# Fitting a nanobody to an NlpC/P60 domain

The target is an NlpC/P60 domain-containing protein from Thioalkalivibrio, possibly just one domain of it.

Target sequence: MSPTPEAGLERSEVVLTALGHLDTPYQYGGTDATGLDCSALVQRAYREAGRAVPRTTRDQARAATRREGPPTPGDVVFFAINGNQIDHVGVYVGDGRFVHAPSARGQVRIEHLDNPYWAPRTRFAGHFFN

The binder is a 124-residue nanobody, numbered sequentially rather than by an antibody scheme.

Starting sequence: QVQLQQSGGGLVQAGGSLRLSCAASGRTSSIFVVGWFRQAPGKEREFVGGITWGSSKTTYADSVRGRFTISRDDAKATVYLQMNSLKPEDTAVYYCATILRDPVGSRVISYLIWGQGTQVTVSS

The two are predicted to dock like this:
């Protein structure tokens, strides 16, 4: 049996909400359109789809259902930037692209998973649709 | 507030092209991003592509990359989905959607609005 329309709608809402935050400035500890950090972007996107997720990247990584295989739009992707511990997260939006709030860039933006900076730092993809 | 009116669908043979339109009316200055989605019978609605209003950055799902292009016409407050090299598996109801961003006090609140859907049927 095919997935329900509601399941597809939730993923669509996550993706569209993440895209709706493009150009929002990064702010450590930020939670709204005046400033966001990476895990707050994920939390905001999933809240629009009716899903509560943990506030911090570490807790999100622990709570996420890990994706077996390639990511699907609406999944989240976890990264290790500063060593081996997961410390960054973004929303996968398809075509190898994710939306995230990078502190180094100052605003929410789209990047590619195969980018030479991001590819070696990628750890796993997951989701919160359970 | 904002309404999205879709047009441009129909029946086309494999290999053909269609252009879908998503015309916004009302308080269009609140539009932040427009996305295209599709839903085949019995399947979940899936992301096709999107375009930001300010920077006009686009993104596409893997299944349509290189075949579909999103563009916008600011004067008409309209977003287009140009679909080329169509395949039978592109058959679906296509939806546009937008996030509106409204200030409320010191916060910005976001609302999701959907268009009515446009059927695209690709015959082999």
């Amino acid at each position: 049996m095919s997935p329900t329309p509601e399941a597809g709608l939730e993923r669509s809402e996550v993706v569209l909400t993440a895209l709706g935050h493009l150009d929002t400035p990064y702010q450590y500890g930020g939670t709204d359109a005046t400033g966001l950090d990476c895990s707050a972007l994920v939390q905001r996107a999933y809240r629009e789809a009716g899903r509560a997720v943990p506030r911090t990247t570490r807790d999100q990584a622990r709570a996420a259902t890990r994706r077996e295989g390639p990511p699907t739009p609406g999944d989240v992707v976890f990264f290790a930037i500063n060593g081996n511990q997961i410390d960054h997260v973004g929303v996968y939006v398809g075509d190898g692209r994710f939306v995230h709030a990078p502190s180094a860039r100052g605003q929410v933006r789209i990047e590619h998973l195969d980018n030479p900076y991001w590819a070696p730092r990628t750890r796993f993809a997951g989701h919160f649709f359970n | 507030q904002v309404q999205l009116q879709q047009s441009g669908g129909g029946l086309v043979q494999a290999g053909g092209s269609l252009r879908l339109s998503c015309a916004a009316s009302g308080r269009t200055s609140s539009i932040f991003v427009v996305g295209w989605f599709r839903q085949a019978p019995g399947k979940e609605r899936e992301f096709v592509g999107g375009i930001t209003w300010g920077s006009s950055k686009t993104t596409y799902a893997d299944s349509v990359r290189g075949r579909f292009t999103i563009s916008r016409d600011d004067a008409k407050a309209t977003v287009y989905l140009q679909m080329n090299s169509l395949k039978p598996e592109d058959t679906a109801v296509y939806y546009c959607a937008t996030i509106l961003r409204d200030p409320v006090g010191s916060r910005v609140i976001s609302y999701l609005i959907w268009g009515q859907g446009t059927q695209v049927t690709v015959s082999s």

The site centers on a target helix carrying Leu16 and Leu19, flanked by acidic Glu13, Asp23, Glu48 and Asp95. All structures and binding effects here are model predictions, so experiments might disagree. Mutations are always in the binder.

## Variant 1

Ser55 in CDR2 grazes target Asp23. In CDR3, Arg101 brushes target Gly20, Thr24 and Ala33, while Ile109 has no steady contact. How would predicted binding shift with S55I, R101P and I109L?

Result: It would likely weaken. No reliable pose emerges. Proline may restrict CDR3, but its effect is not isolated.

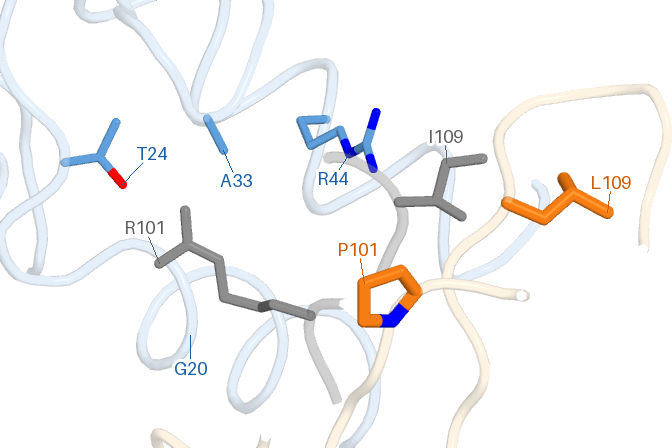
R101P and I109L overlaid on the earlier pose, with old side chains gray, new ones orange and target Gly20, Thr24, Ala33 and Arg44 blue. Here and below, any dashes link polar atoms that lie close in one sampled model; only those that persist from model to model count as bonds in the text.

## Variant 2

Gly35 in CDR1 lies just within reach of target Leu16, and Leu112 in CDR3 packs against target Glu13 and Leu16. Would G35R with L112G make the binder better?

Result: Probably not; it looks far worse, with no dependable pose. Arginine may crowd the helix while glycine removes nonpolar packing.

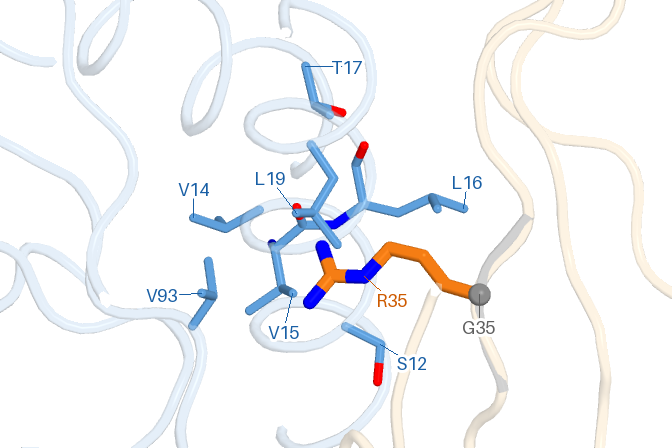
G35R overlaid near target Ser12, Val15, Leu16 and Leu19.

## Variant 3

Ile99 in CDR3 rests on target Leu16 and Thr17; Arg101 makes only glancing contacts. Do I99G and R101F compromise predicted binding?

Result: Yes, they compromise it. The pose is uncertain, though losing isoleucine's cover over the helix could contribute.

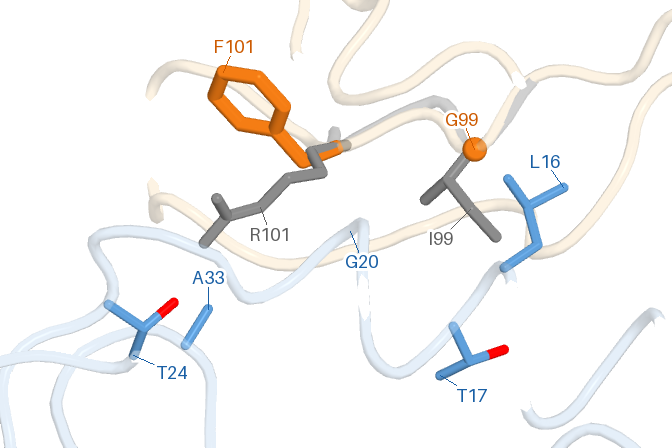
I99G and R101F overlaid near target Leu16, Thr17 and Gly20.

## Variant 4

Phe32 in CDR1 lies against target Gly20, and Ser110 in CDR3 skims target Glu48. Is modelled binding impaired by F32Y and S110Y?

Result: Yes, impaired. Both add polar bulk, but without a trustworthy pose the cause stays open.

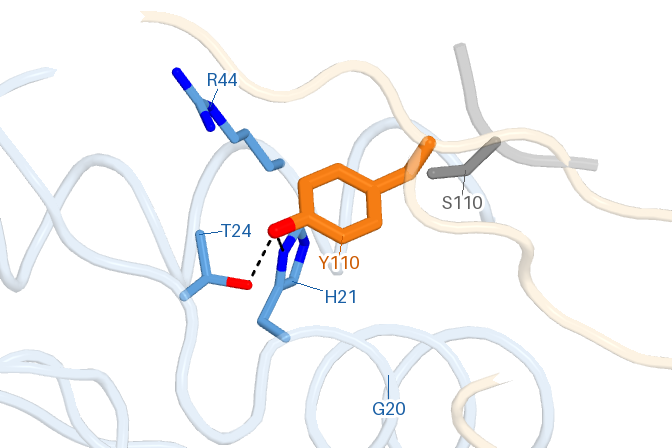
S110Y with target Gly20, His21, Thr24 and Arg44.

## Variant 5

Thr59 in CDR2 contacts target Leu19 and Val93, while Leu112 covers target Glu13 and Leu16. True or false: T59R with L112A would boost predicted affinity.

Result: False; it goes down, and the placement is unreliable. Charge beside a nonpolar patch and reduced packing are both plausible costs.

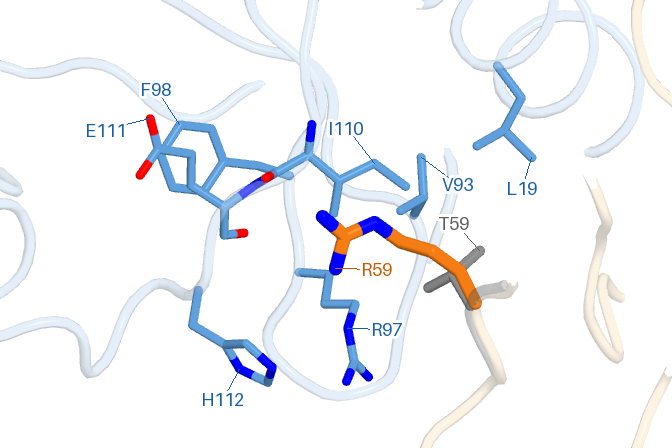
T59R overlaid near target Leu19, Val93 and Arg97.

## Variant 6

Ser55 grazes target Asp23, and Thr98 in CDR3 grazes target Leu16. If we make S55D and T98Y, do we lose predicted affinity?

Result: Yes, it falls. No convincing pose appears. The new aspartate might repel target Asp23, or tyrosine might not fit.

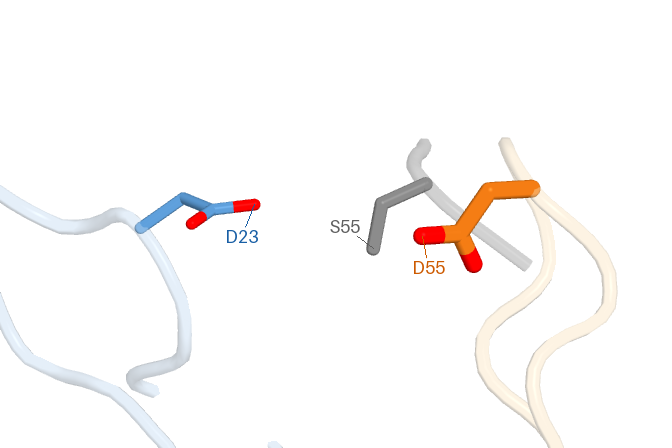
S55D with target Asp23.

## Variant 7

Thr52 in CDR2 leans on target Leu22, while Tyr111 in CDR3 has no lasting contact. How would predicted binding shift with T52S and Y111R?

Result: It would probably strengthen greatly, and both mutations carry forward. Ser52 still meets target Leu22 and hydrogen-bonds to the backbone of target Leu19. Arg111 forms a salt bridge with target Glu13, although binder Glu44 loses its hold on target Gly8. The smaller hydroxyl side chain may fit more closely, and positive charge suits the acidic neighbor; either could drive the gain.

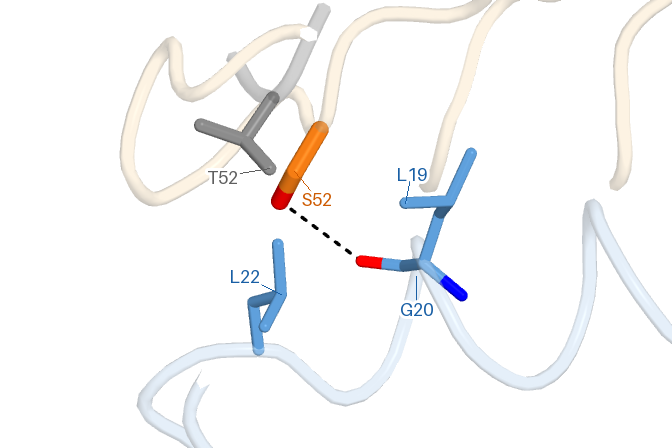
T52S with target Leu19, Gly20 and Leu22.

## Variant 8

Gly50 in CDR2 scarcely reaches target Leu19. Ile99 sits on target Leu16, and Leu112 on target Glu13 and Leu16. Would G50Q, I99T and L112F improve on the best design so far?

Result: Probably, yes, and all three are kept. Gln50 packs against target Leu19, Thr99 hydrogen-bonds to target Glu48, and Phe112 adds Glu48 to leucine's contacts. The pose shifts: binder Arg45 meets target Leu9, binder Tyr60 and Asp62 gain backbone hydrogen bonds with target Arg97 and Asp95, and binder Val33 leaves target Leu19. Fuller coverage of the helix may explain the improvement.

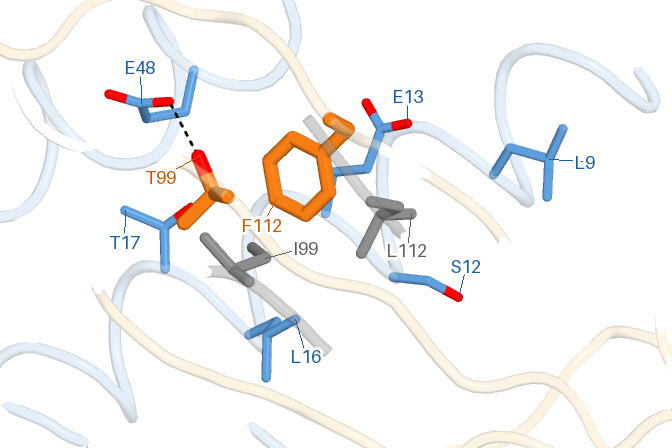
I99T and L112F with target Glu13, Leu16, Thr17 and Glu48.

## Variant 9

In the shifted pose, Val34 in CDR1 brushes target Leu16, Ser52 only brushes target Leu19 and Gly20, and Arg107 in CDR3 has no steady partner. Do V34K, S52L and R107L compromise predicted binding?

Result: Yes, severely, leaving no reliable pose. Lysine may disturb the nanobody's core, where position 34 usually points, and leucine may overfill position 52.

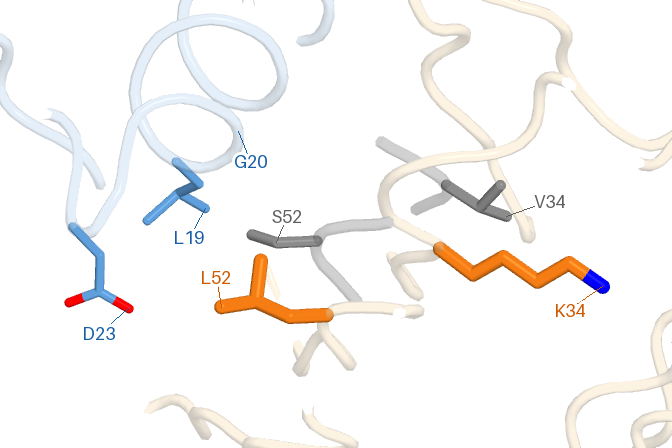
V34K and S52L with target Leu19, Gly20 and Asp23.

## Variant 10

Val33 in CDR1 packs against target Leu16 and Gly20, with Gly35 just touching that leucine. Is modelled binding impaired by V33T and G35E?

Result: Yes, heavily. The pose is uncertain, but both put polar groups beside a leucine, where burying them is probably costly.

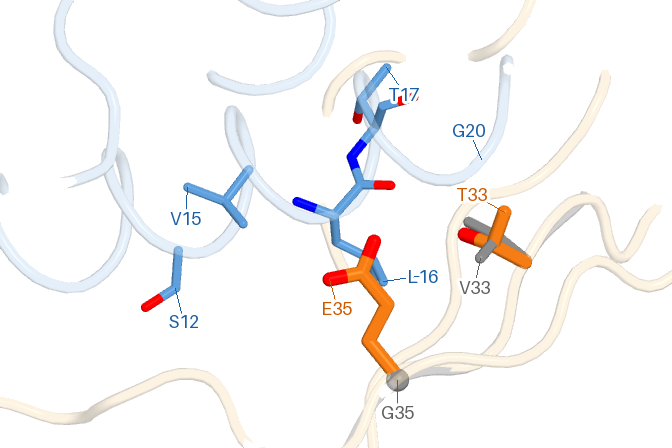
V33T and G35E overlaid near target Val15, Leu16 and Gly20.

## Variant 11

Phe32 covers target Gly20 and His21; Phe112 covers target Glu13, Leu16 and Glu48. True or false: F32Y with F112Y would boost predicted affinity.

Result: False; it drops sharply. Tyr112 keeps its packing and hydrogen-bonds to target Thr17 and the Glu13 backbone, but Tyr32 retains only a trace of contact with Gly20. As the pose moves, binder Val108 gains target His21, while binder Arg45 loses target Leu9 and binder Trp114 loses its hydrogen bond to target Glu13. The new bonds apparently cannot repay the disruption.

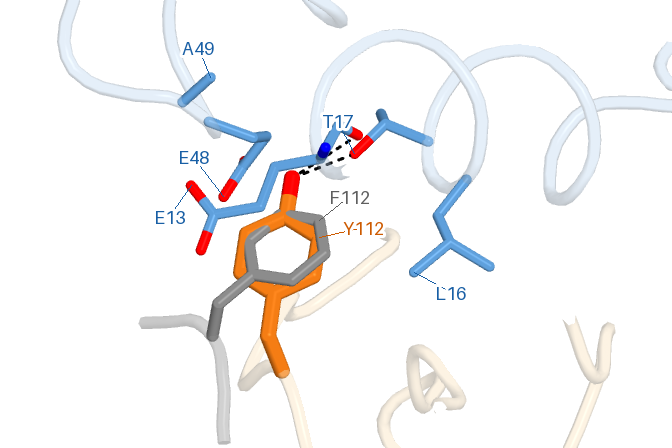
F112Y with target Glu13, Leu16, Thr17 and Glu48.

## Variant 12

Gly35 and Ser110 lightly touch target Leu16 and Glu48, respectively. If we make G35E and S110T, do we lose predicted affinity?

Result: Yes, it falls steeply, with no dependable pose. Glutamate at 35, shared with variant 10, is the likelier cause.

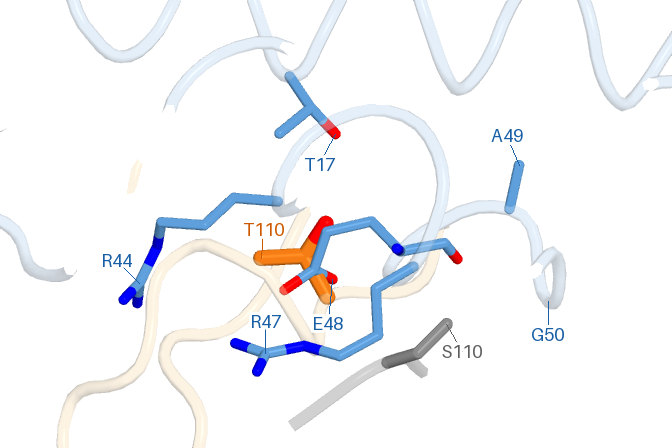
S110T overlaid near target Arg44, Arg47 and Glu48.

## Variant 13

Val33, Gly35 and Phe112 all border target Leu16, and Phe112 also meets target Glu13 and Glu48. How would predicted binding shift with V33T, G35F and F112R?

Result: It would likely weaken greatly, and the placement is unreliable. Positive, negative and nonpolar replacements for Gly35 all accompany large losses, suggesting a lack of room, though none is tested alone.

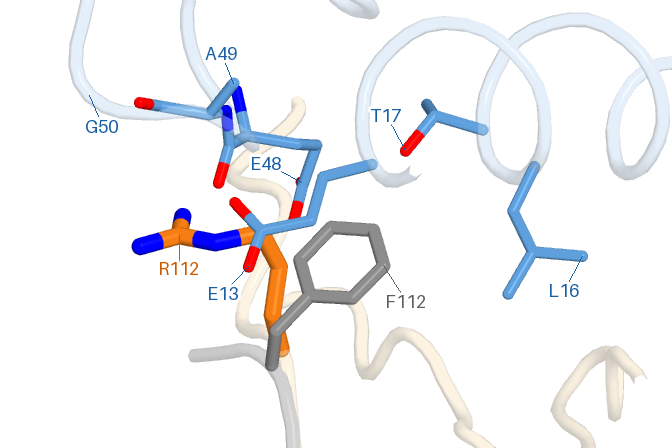
F112R overlaid near target Glu13, Leu16 and Glu48.

## Variant 14

In CDR3, Arg107 has no steady contact and Val108 skims target Arg47 and Glu48. Would R107K with V108T make the binder better?

Result: Probably, yes, and both carry forward. Lys107 just reaches target Arg47, and Thr108 has no lasting partner, so their own contacts do not explain the gain. Elsewhere, binder Gln50 picks up target Leu16 and binder Lys57 settles against target Leu22.

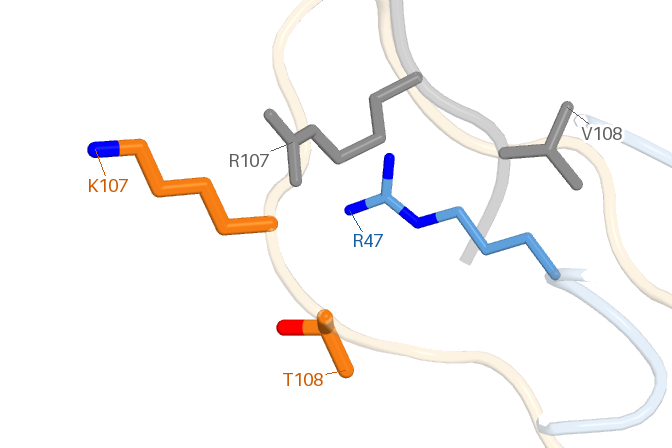
R107K and V108T with target Arg47, the old binder overlaid on the new pose.

## Variant 15

Ser52 grazes target Leu19 and Gly20, and Thr99 now only grazes target Thr17 and Glu48. Do S52V and T99Y compromise predicted binding relative to the best design so far?

Result: Yes, severely. Tyr99 packs against target Leu16, Thr17 and Glu48, but Val52 hardly reaches target Leu22, and binder Lys57 loses its packing there. The added bulk may unsettle the fit.

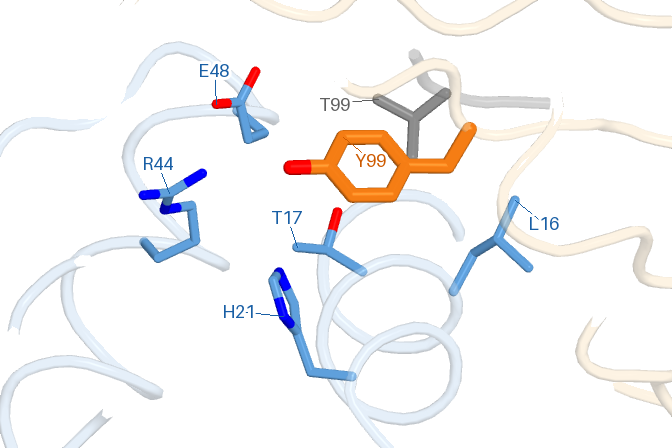
T99Y with target Leu16, Thr17 and Glu48.

## Variant 16

Val33 rests on target Leu16 and Gly20. Lys57 in CDR2 lies along target Leu22 and forms a salt bridge with target Asp23, while Thr99 skims target Thr17 and Glu48. Is modelled binding impaired by V33A, K57L and T99Y?

Result: Yes, heavily. Ala33 merely brushes Gly20, and Leu57 merely brushes Asp23. Tyr99 packs as in variant 15, binder Arg45 leaves target Leu9, and binder Asp102 is relieved of its like-charge approach to target Glu48. Lost packing and the missing salt bridge probably outweigh any gains.

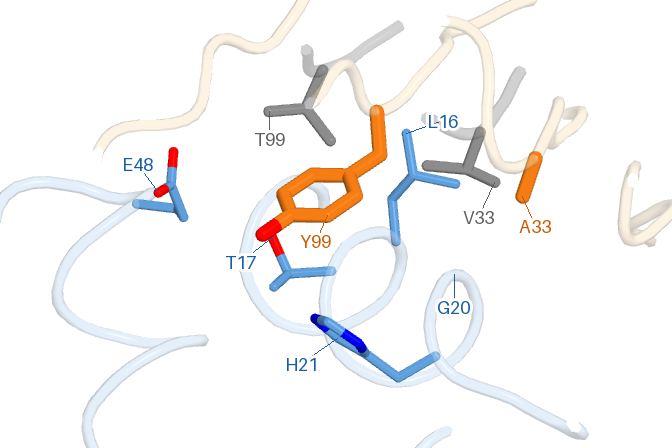
V33A and T99Y with target Leu16, Thr17, Gly20 and Glu48.

## What this target wants

Variant 14 is the best design overall, predicted to bind far better than the start, with a confidently modelled interface. It carries G50Q, T52S, I99T, R107K, V108T, Y111R and L112F.

Final sequence: QVQLQQSGGGLVQAGGSLRLSCAASGRTSSIFVVGWFRQAPGKEREFVGQISWGSSKTTYADSVRGRFTISRDDAKATVYLQMNSLKPEDTAVYYCATTLRDPVGSKTISRFIWGQGTQVTVSS

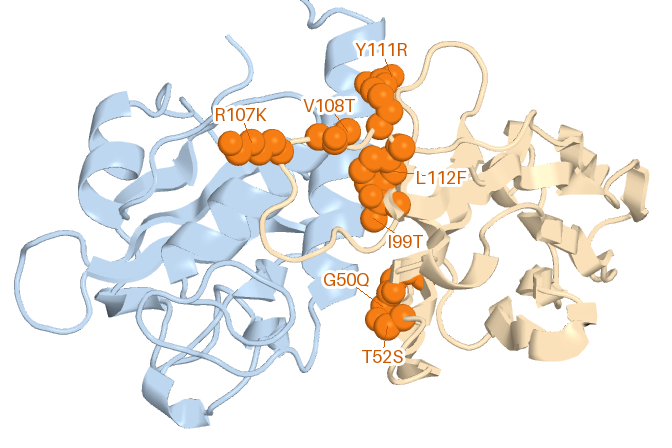
The final complex, with the target pale blue, the binder pale orange and the changed side chains as orange spheres.

The predictions favor close, largely nonpolar cover for the target helix. Binder Val33, Phe37, Gln50 and Phe112 surround target Leu16. Binder Phe47, Gln50 and Thr59 meet target Leu19, and binder Phe32 covers target Gly20 and His21.

Around this core they favor polar partners for the target's acids: binder Lys57 for Asp23, Ser110 for Glu48 and Trp114 for Glu13. Arg111 arrives with the largest gain, though its salt bridge is absent from the final model.

They also favor glycine at binder position 35, serine at 52 and threonine at 99. Avoid enlarging these, trimming Val33, swapping Phe32 or Phe112 for tyrosine, or placing charge against target Leu16. Since every variant combines mutations, these preferences are inferences, and extra contacts alone do not ensure better predicted binding.